# Substitutions in a nanobody directed against a HigB family toxin

The target is an archaeal type II toxin-antitoxin system HigB family toxin, or possibly one domain of it.

Target sequence: MEYSLEFDEGWDHYFKKLDKSMKGRVWKKILQLKGNIPSRHLKKGLDFYVSEIGQYRLCYKIDGKKMAKTIYFVGTHKEYEKWLGI

Starting nanobody, numbered sequentially along the chain: QVQLQESGGGLVQAGGSLRLSCAASGRTSGIAIMGWFRQAPGKEREFVAAILSIQNYIKYVDSVKGRFTISRDNSKNTVYLEMNSLKPEDTAVYYCGASRKKTVELDREEVYEYWGQGTQVTVSS

The predicted pose of the binder on its target:
Amino acid sequence: MEYSLEFDEGWDHYFKKLDKSMKGRVWKKILQLKGNIPSRHLKKGLDFYVSEIGQYRLCYKIDGKKMAKTIYFVGTHKEYEKWLGI
Amino acid sequence: QVQLQESGGGLVQAGGSLRLSCAASGRTSGIAIMGWFRQAPGKEREFVAAILSIQNYIKYVDSVKGRFTISRDNSKNTVYLEMNSLKPEDTAVYYCGASRKKTVELDREEVYEYWGQGTQVTVSS
Repeated sequence: MEYSLEFDEGWDHYFKKLDKSMKGRVWKKILQLKGNIPSRHLKKGLDFYVSEIGQYRLCYKIDGKKMAKTIYFVGTHKEYEKWLGI
Repeated sequence: QVQLQESGGGLVQAGGSLRLSCAASGRTSGIAIMGWFRQAPGKEREFVAAILSIQNYIKYVDSVKGRFTISRDNSKNTVYLEMNSLKPEDTAVYYCGASRKKTVELDREEVYEYWGQGTQVTVSS
């Protein structure tokens, strides 16, 4: 049983900024999200999950009823803190 | 409104090659997915190949892997299907589809919001 993968309206902005090597690494990680993998939930009151890719953070939501994950953000740790407003 | 126009179909002998093109016009801003489906007489339309453009993620149906190549010209809102080593079972009307939906479910017909009129590909023995 696999999750469908969807992307937030703003996703392209963050992905386009990555260099070619990092685009490949991020995309590989994204496709792994189709599976039922261990996911780390954010603790700051937002219903986001995060995966780490070196210095980068990939943020997404999980809708278990729809069997869907929606990817919202990718960026460096500093960009991630700014995106969260912390 | 988005309009899709296929071209490049025709009659070819088995083992031959064809290159299909699909040009998008109108309000093409935001088109994320372009792809190809095909329908043989008396059969349901089936997925062939598609590309999710920003991520350059490509999916093919198993029966065409290694023989067909999909590509997209970023400057022209045009998708191509290069078909090599054609077989009689590739005979079908080929339809171009497009969508603004951002998903990796490229092989699902319900994802596609716009469709072309189709172009006939006939592969003779």

The structures and effects described here are computed predictions, plausible but untested by experiment.

## 1. Q55R and Y112W

Should Q55R and Y112W be made, predicted recognition of the target deteriorates sharply relative to the starting nanobody, the initial reference. Binder Gln55, in CDR2, lies against target Phe15 and Trp27, whereas Tyr112, in CDR3, makes no consistent contact. The new design cannot be placed reliably on the target. A charged arginine may suit the aromatic patch poorly, but the two effects cannot be separated.

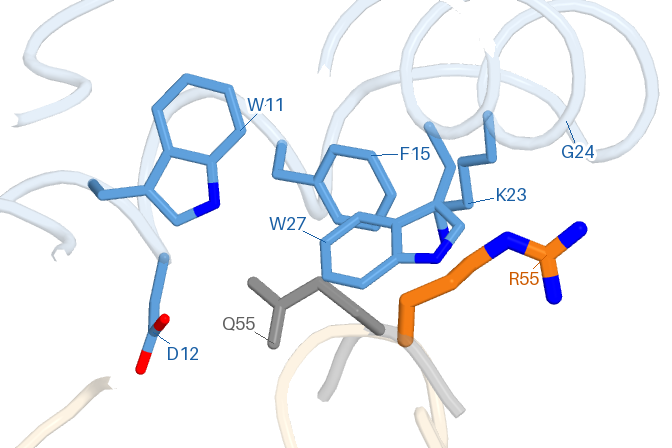
Q55R near target Phe15 and Trp27, with the old side chain in gray, the new one in orange and target residues in blue. The close-ups each come from a single predicted structure, whose polar contacts are dashed; a bond that most other predictions lack is treated as absent in the text.

## 2. Y57L

Y57L lowers predicted affinity greatly. In the reference, CDR2 residue Tyr57 rests on target Trp27 and Leu31; with leucine, the binding geometry becomes uncertain. Leucine is also hydrophobic, so the loss suggests that this site needs the reach or flat face of an aromatic ring.

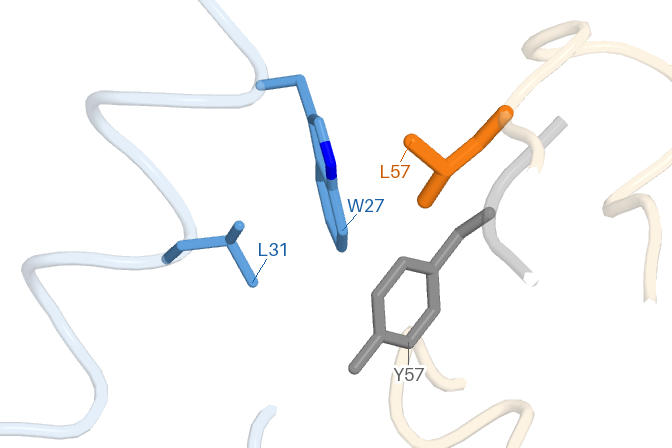
Y57L beside target Trp27 and Leu31.

## 3. Q55G and I58K

With Q55G and I58K, the design is predicted to bind worse than the reference. Glycine removes the side chain that meets target Phe15 and Trp27, while lysine replaces a CDR2 isoleucine with no lasting target contact. No dependable complex emerges. Lost packing at position 55 is a plausible cause, although this design alone cannot establish it.

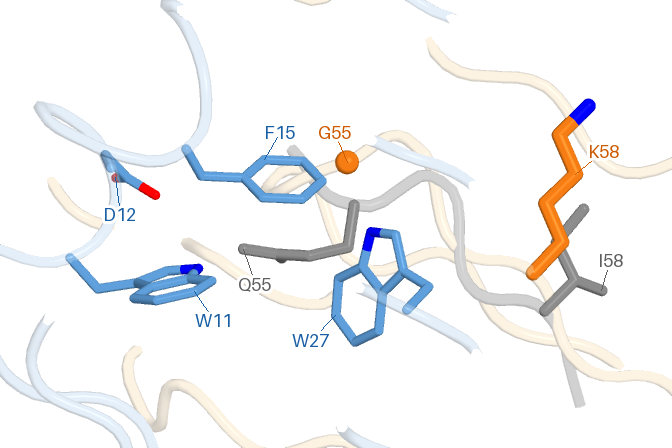
Q55G and I58K, with target Trp11, Asp12, Phe15 and Trp27.

## 4. L52N

The substitution L52N is predicted to be strongly destabilizing for binding. Leu52 of CDR2 contacts target Trp27, and the asparagine design has no well-defined placement. A polar amide probably makes a poor substitute for leucine's nonpolar surface against the indole ring.

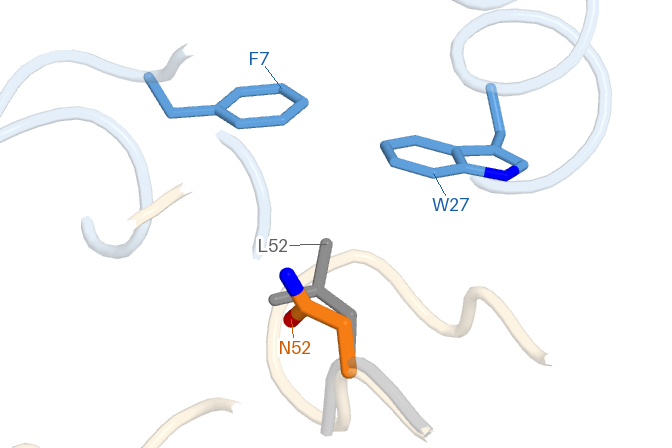
L52N laid onto the reference pose, near target Phe7 and Trp27.

## 5. E105K

If E105K were made, binding would probably be compromised. Glu105 of CDR3 lies against target Ser4, and the model cannot position the lysine design with confidence. That contact alone does not explain the loss, but the charge reversal may bring repulsion from nearby target Lys34.

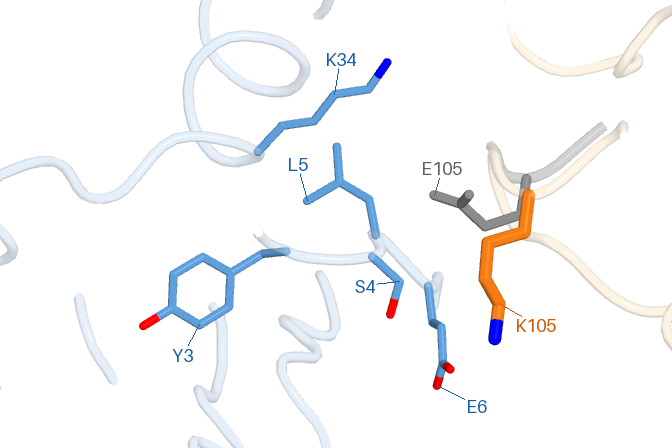
E105K with target Tyr3, Ser4, Leu5, Glu6 and Lys34.

## 6. Q55G

If Q55G is made alone, binding is likely to be much poorer. The side-chain contacts with target Phe15 and Trp27 are removed, and the arrangement of the complex is unresolved. Glycine may also loosen the loop. The penalty exceeds that in design 3, so I58K may offset part of it, though no contact shows how.

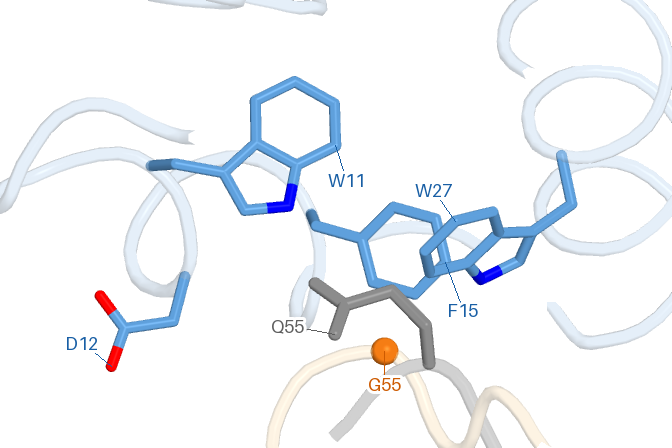
Q55G beside target Trp11, Asp12, Phe15 and Trp27.

## 7. Q55T

Should Q55T be introduced, recognition is expected to deteriorate. The threonine design yields no trustworthy binding geometry. Threonine is polar like glutamine but shorter, and branches next to the backbone, so it may fail to span target Phe15 and Trp27.

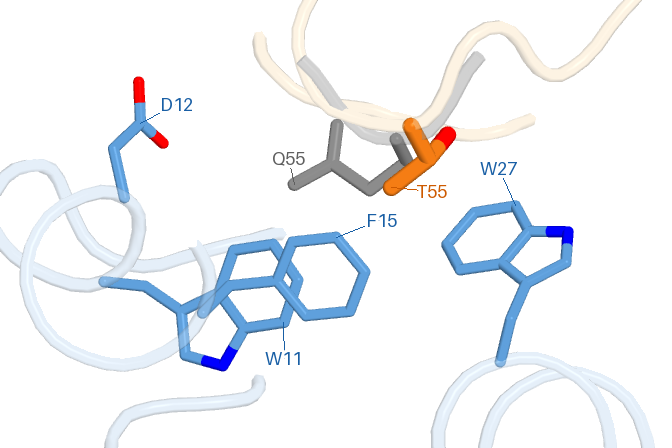
Q55T beside target Trp11, Asp12, Phe15 and Trp27.

## 8. L52I

L52I reduces predicted affinity severely. Isoleucine matches leucine in size and hydrophobicity, yet the design has no reliable placement. Together with L52N, this suggests that the contact with target Trp27, or the loop conformation supporting it, depends on leucine's shape as well as its nonpolar character.

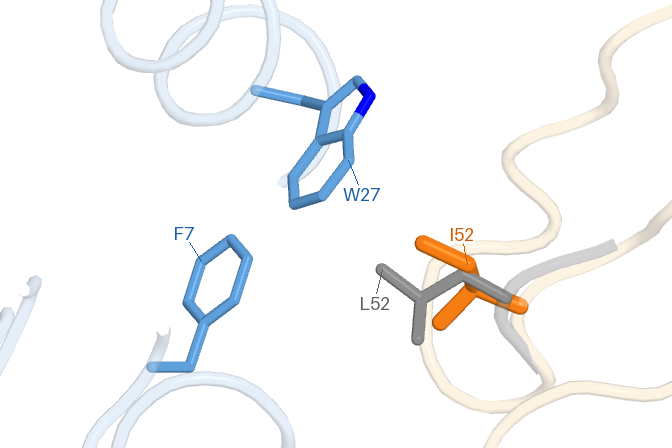
L52I near target Phe7 and Trp27.

## 9. Q55Y

With Q55Y, the design is predicted to bind far better than the reference. Tyrosine keeps glutamine's contacts with target Phe15 and Trp27 and extends to Lys23 and Gly24. Neighbouring binder Ile54 also changes partners, leaving target Asp12 and gaining Phe7, Trp11 and Trp27.

The broad ring appears to cover more of the helical surface while seating Ile54 among aromatic residues that suit it better than a carboxylate. Q55Y is carried forward in the new reference.

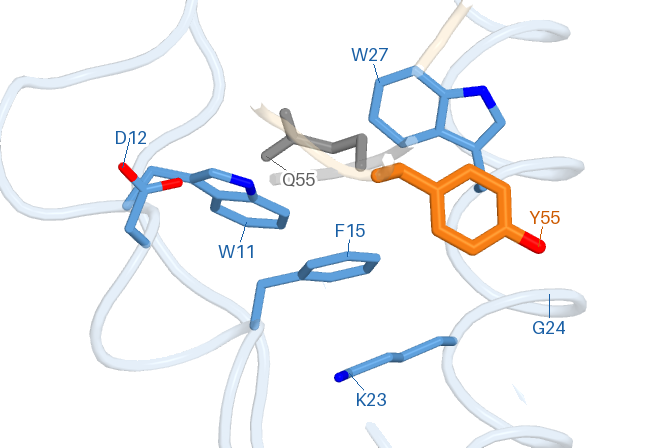
Q55Y with target Trp11, Asp12, Phe15, Lys23, Gly24 and Trp27.

## 10. Y57W and V104T

Together, Y57W and V104T are predicted to stabilize binding. Binder Trp57 meets the same target residues as tyrosine, Trp27 and Leu31, with a larger ring system. In CDR3, Thr104 preserves valine's backbone hydrogen bond to target Leu5 and its packing against Leu5, Phe7 and Trp27, and adds a hydrogen bond to Lys34.

Threonine resembles valine in shape, which probably lets it offer a hydroxyl without disturbing the fit. Either substitution, or both, could account for the gain, and both enter the reference.

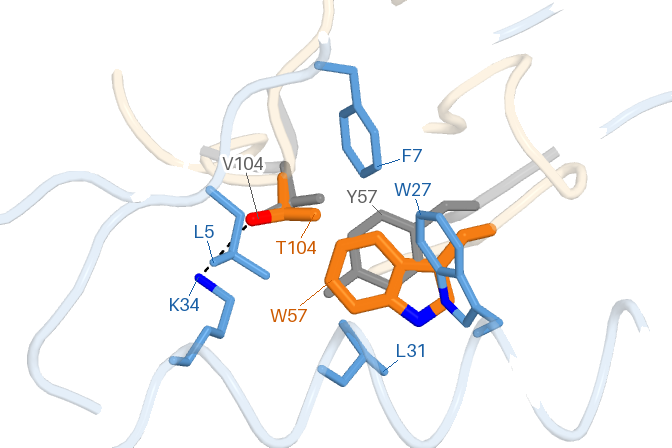
Y57W and V104T with target Leu5, Phe7, Trp27, Leu31 and Lys34.

## 11. Y55V

If Y55V were made, binding would probably be heavily compromised. Valine still touches target Phe15 and Trp27 and picks up Trp11, but it loses Lys23 and Gly24. Binder Ile54 gives up target Trp27 and returns to Asp12. This partial reversal of design 9 suggests that tyrosine matters both for its own reach and for the position of its neighbour.

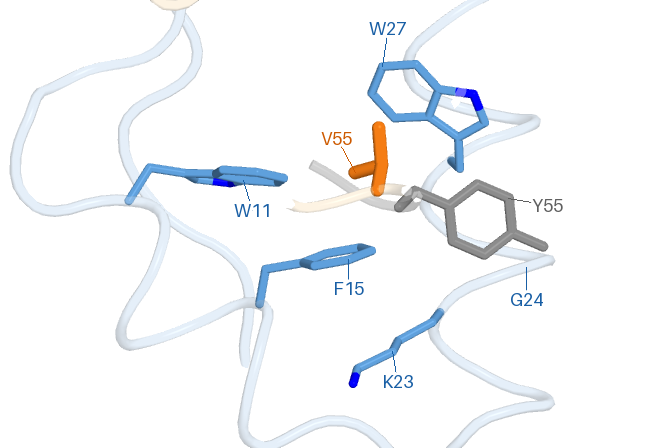
Y55V with target Trp11, Phe15, Lys23, Gly24 and Trp27.

## 12. Y55I

If Y55I is made, binding is likely to be far poorer. Whereas tyrosine spans target Phe15, Lys23, Gly24 and Trp27, isoleucine leaves the complex ill defined. Threonine, valine and isoleucine all branch close to the backbone and all fare badly here, which suggests a mismatch of shape that hydrophobicity cannot repair.

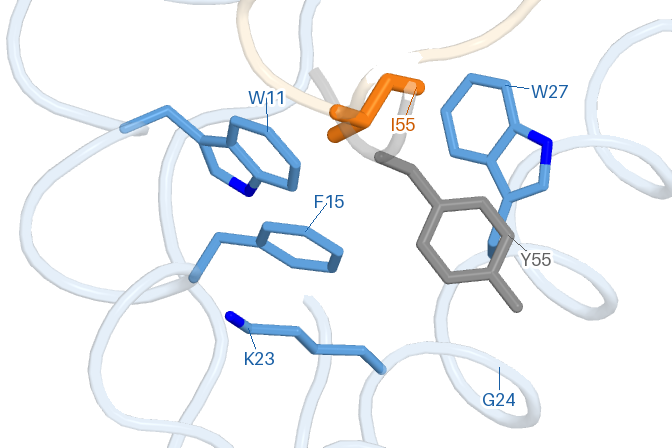
Y55I with target Trp11, Phe15, Lys23, Gly24 and Trp27.

## 13. L52Q and Y55W

Should L52Q and Y55W be combined, predicted recognition deteriorates markedly. Both original residues contact target Trp27, and the new design cannot be placed with assurance. Glutamine brings a polar amide to position 52, as asparagine did, while tryptophan may be too bulky at position 55. Because L52Q could explain the loss by itself, the suitability of Trp55 remains open.

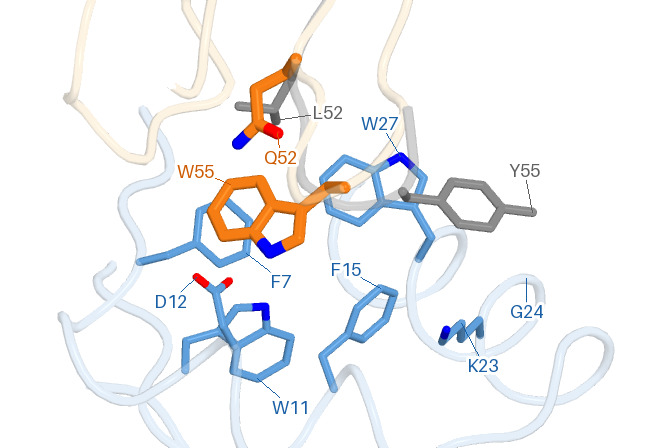
L52Q and Y55W laid onto the reference pose, with target Phe7, Trp11, Phe15, Lys23 and Trp27 among the residues drawn.

## 14. Y55R

Y55R lowers computed affinity substantially, and no convincing complex replaces the one formed with tyrosine. Arginine has ample length, but it is flexible and would carry a positive charge toward target Lys23 and the aromatic pair Phe15 and Trp27. Consistent with design 1, reach alone seems insufficient at this position.

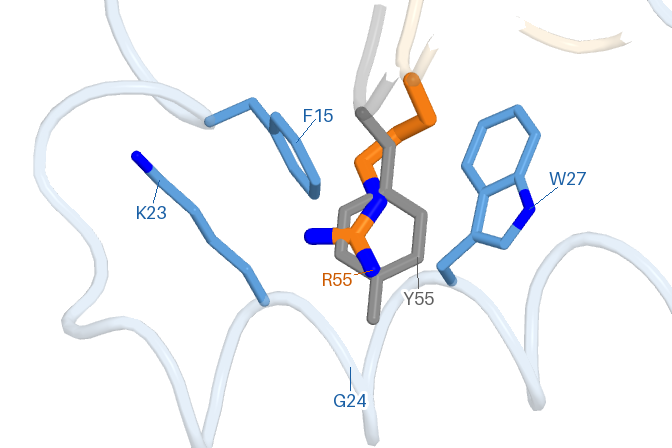
Y55R with target Phe15, Lys23, Gly24 and Trp27.

## 15. T104Y

With T104Y, the design is predicted to bind far worse than the reference. Thr104 fits against target Leu5, Phe7 and Trp27 while hydrogen bonding to Lys34 and the Leu5 backbone. With tyrosine, the binding mode is uncertain. A site that accepts valine and threonine is probably too confined for the ring, which could force the two backbones apart.

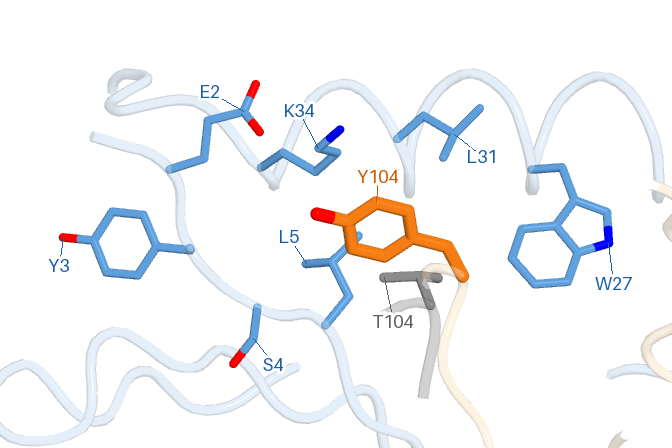
T104Y with target residues including Leu5, Trp27, Leu31 and Lys34.

## 16. I54F

The substitution I54F is predicted to stabilize binding. Phenylalanine contacts the same target residues as isoleucine does in the reference: Phe7, Trp11, Phe15 and Trp27. Its ring presumably fills this aromatic cluster more completely. Elsewhere, binder Lys102 gains packing against target Asp12, while binder Tyr55 loses contact with Gly24. I54F is retained.

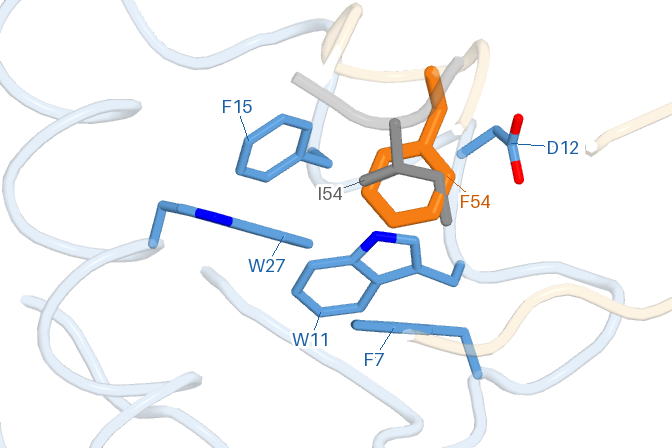
I54F with target Phe7, Trp11, Asp12, Phe15 and Trp27.

## The final design and the target's preferences

Design 16 is the best overall. It carries I54F, Q55Y, Y57W and V104T, has a confidently modelled interface, and is predicted to bind far better than the starting nanobody.

Final sequence: QVQLQESGGGLVQAGGSLRLSCAASGRTSGIAIMGWFRQAPGKEREFVAAILSFYNWIKYVDSVKGRFTISRDNSKNTVYLEMNSLKPEDTAVYYCGASRKKTTELDREEVYEYWGQGTQVTVSS

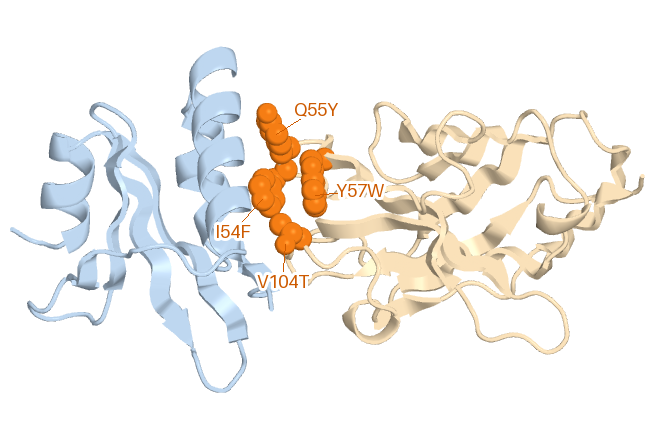
The final complex, with the target in pale blue, the binder in pale orange and side chains that differ from the start as orange spheres.

The predictions favor a binder that surrounds target Trp27, which is contacted by binder positions 52, 54, 55, 57 and 104. In CDR2, they favor leucine at 52, phenylalanine at 54 within the aromatic cluster, and tyrosine at 55 reaching across target Phe15 and Lys23. Position 57 appears to need an aromatic ring over Trp27 and Leu31, although tryptophan's advantage over tyrosine is not isolated.

In CDR3, the modelled interface follows the target strand. Binder Thr103 and Thr104 hydrogen bond to the Leu5 backbone, while binder Lys102 bonds to the backbone of Phe7 and Glu9 and forms a salt bridge with Asp12; positions 102 and 103 are not varied. The predictions favor a compact valine or threonine at 104 and glutamate at 105. In the final design, both Thr104 and Glu105 engage target Lys34, the latter through a salt bridge.

The predictions disfavor asparagine or isoleucine at 52; glycine, arginine or β-branched residues at 55; leucine at 57; a bulky tyrosine at 104; and a reversal of charge at 105.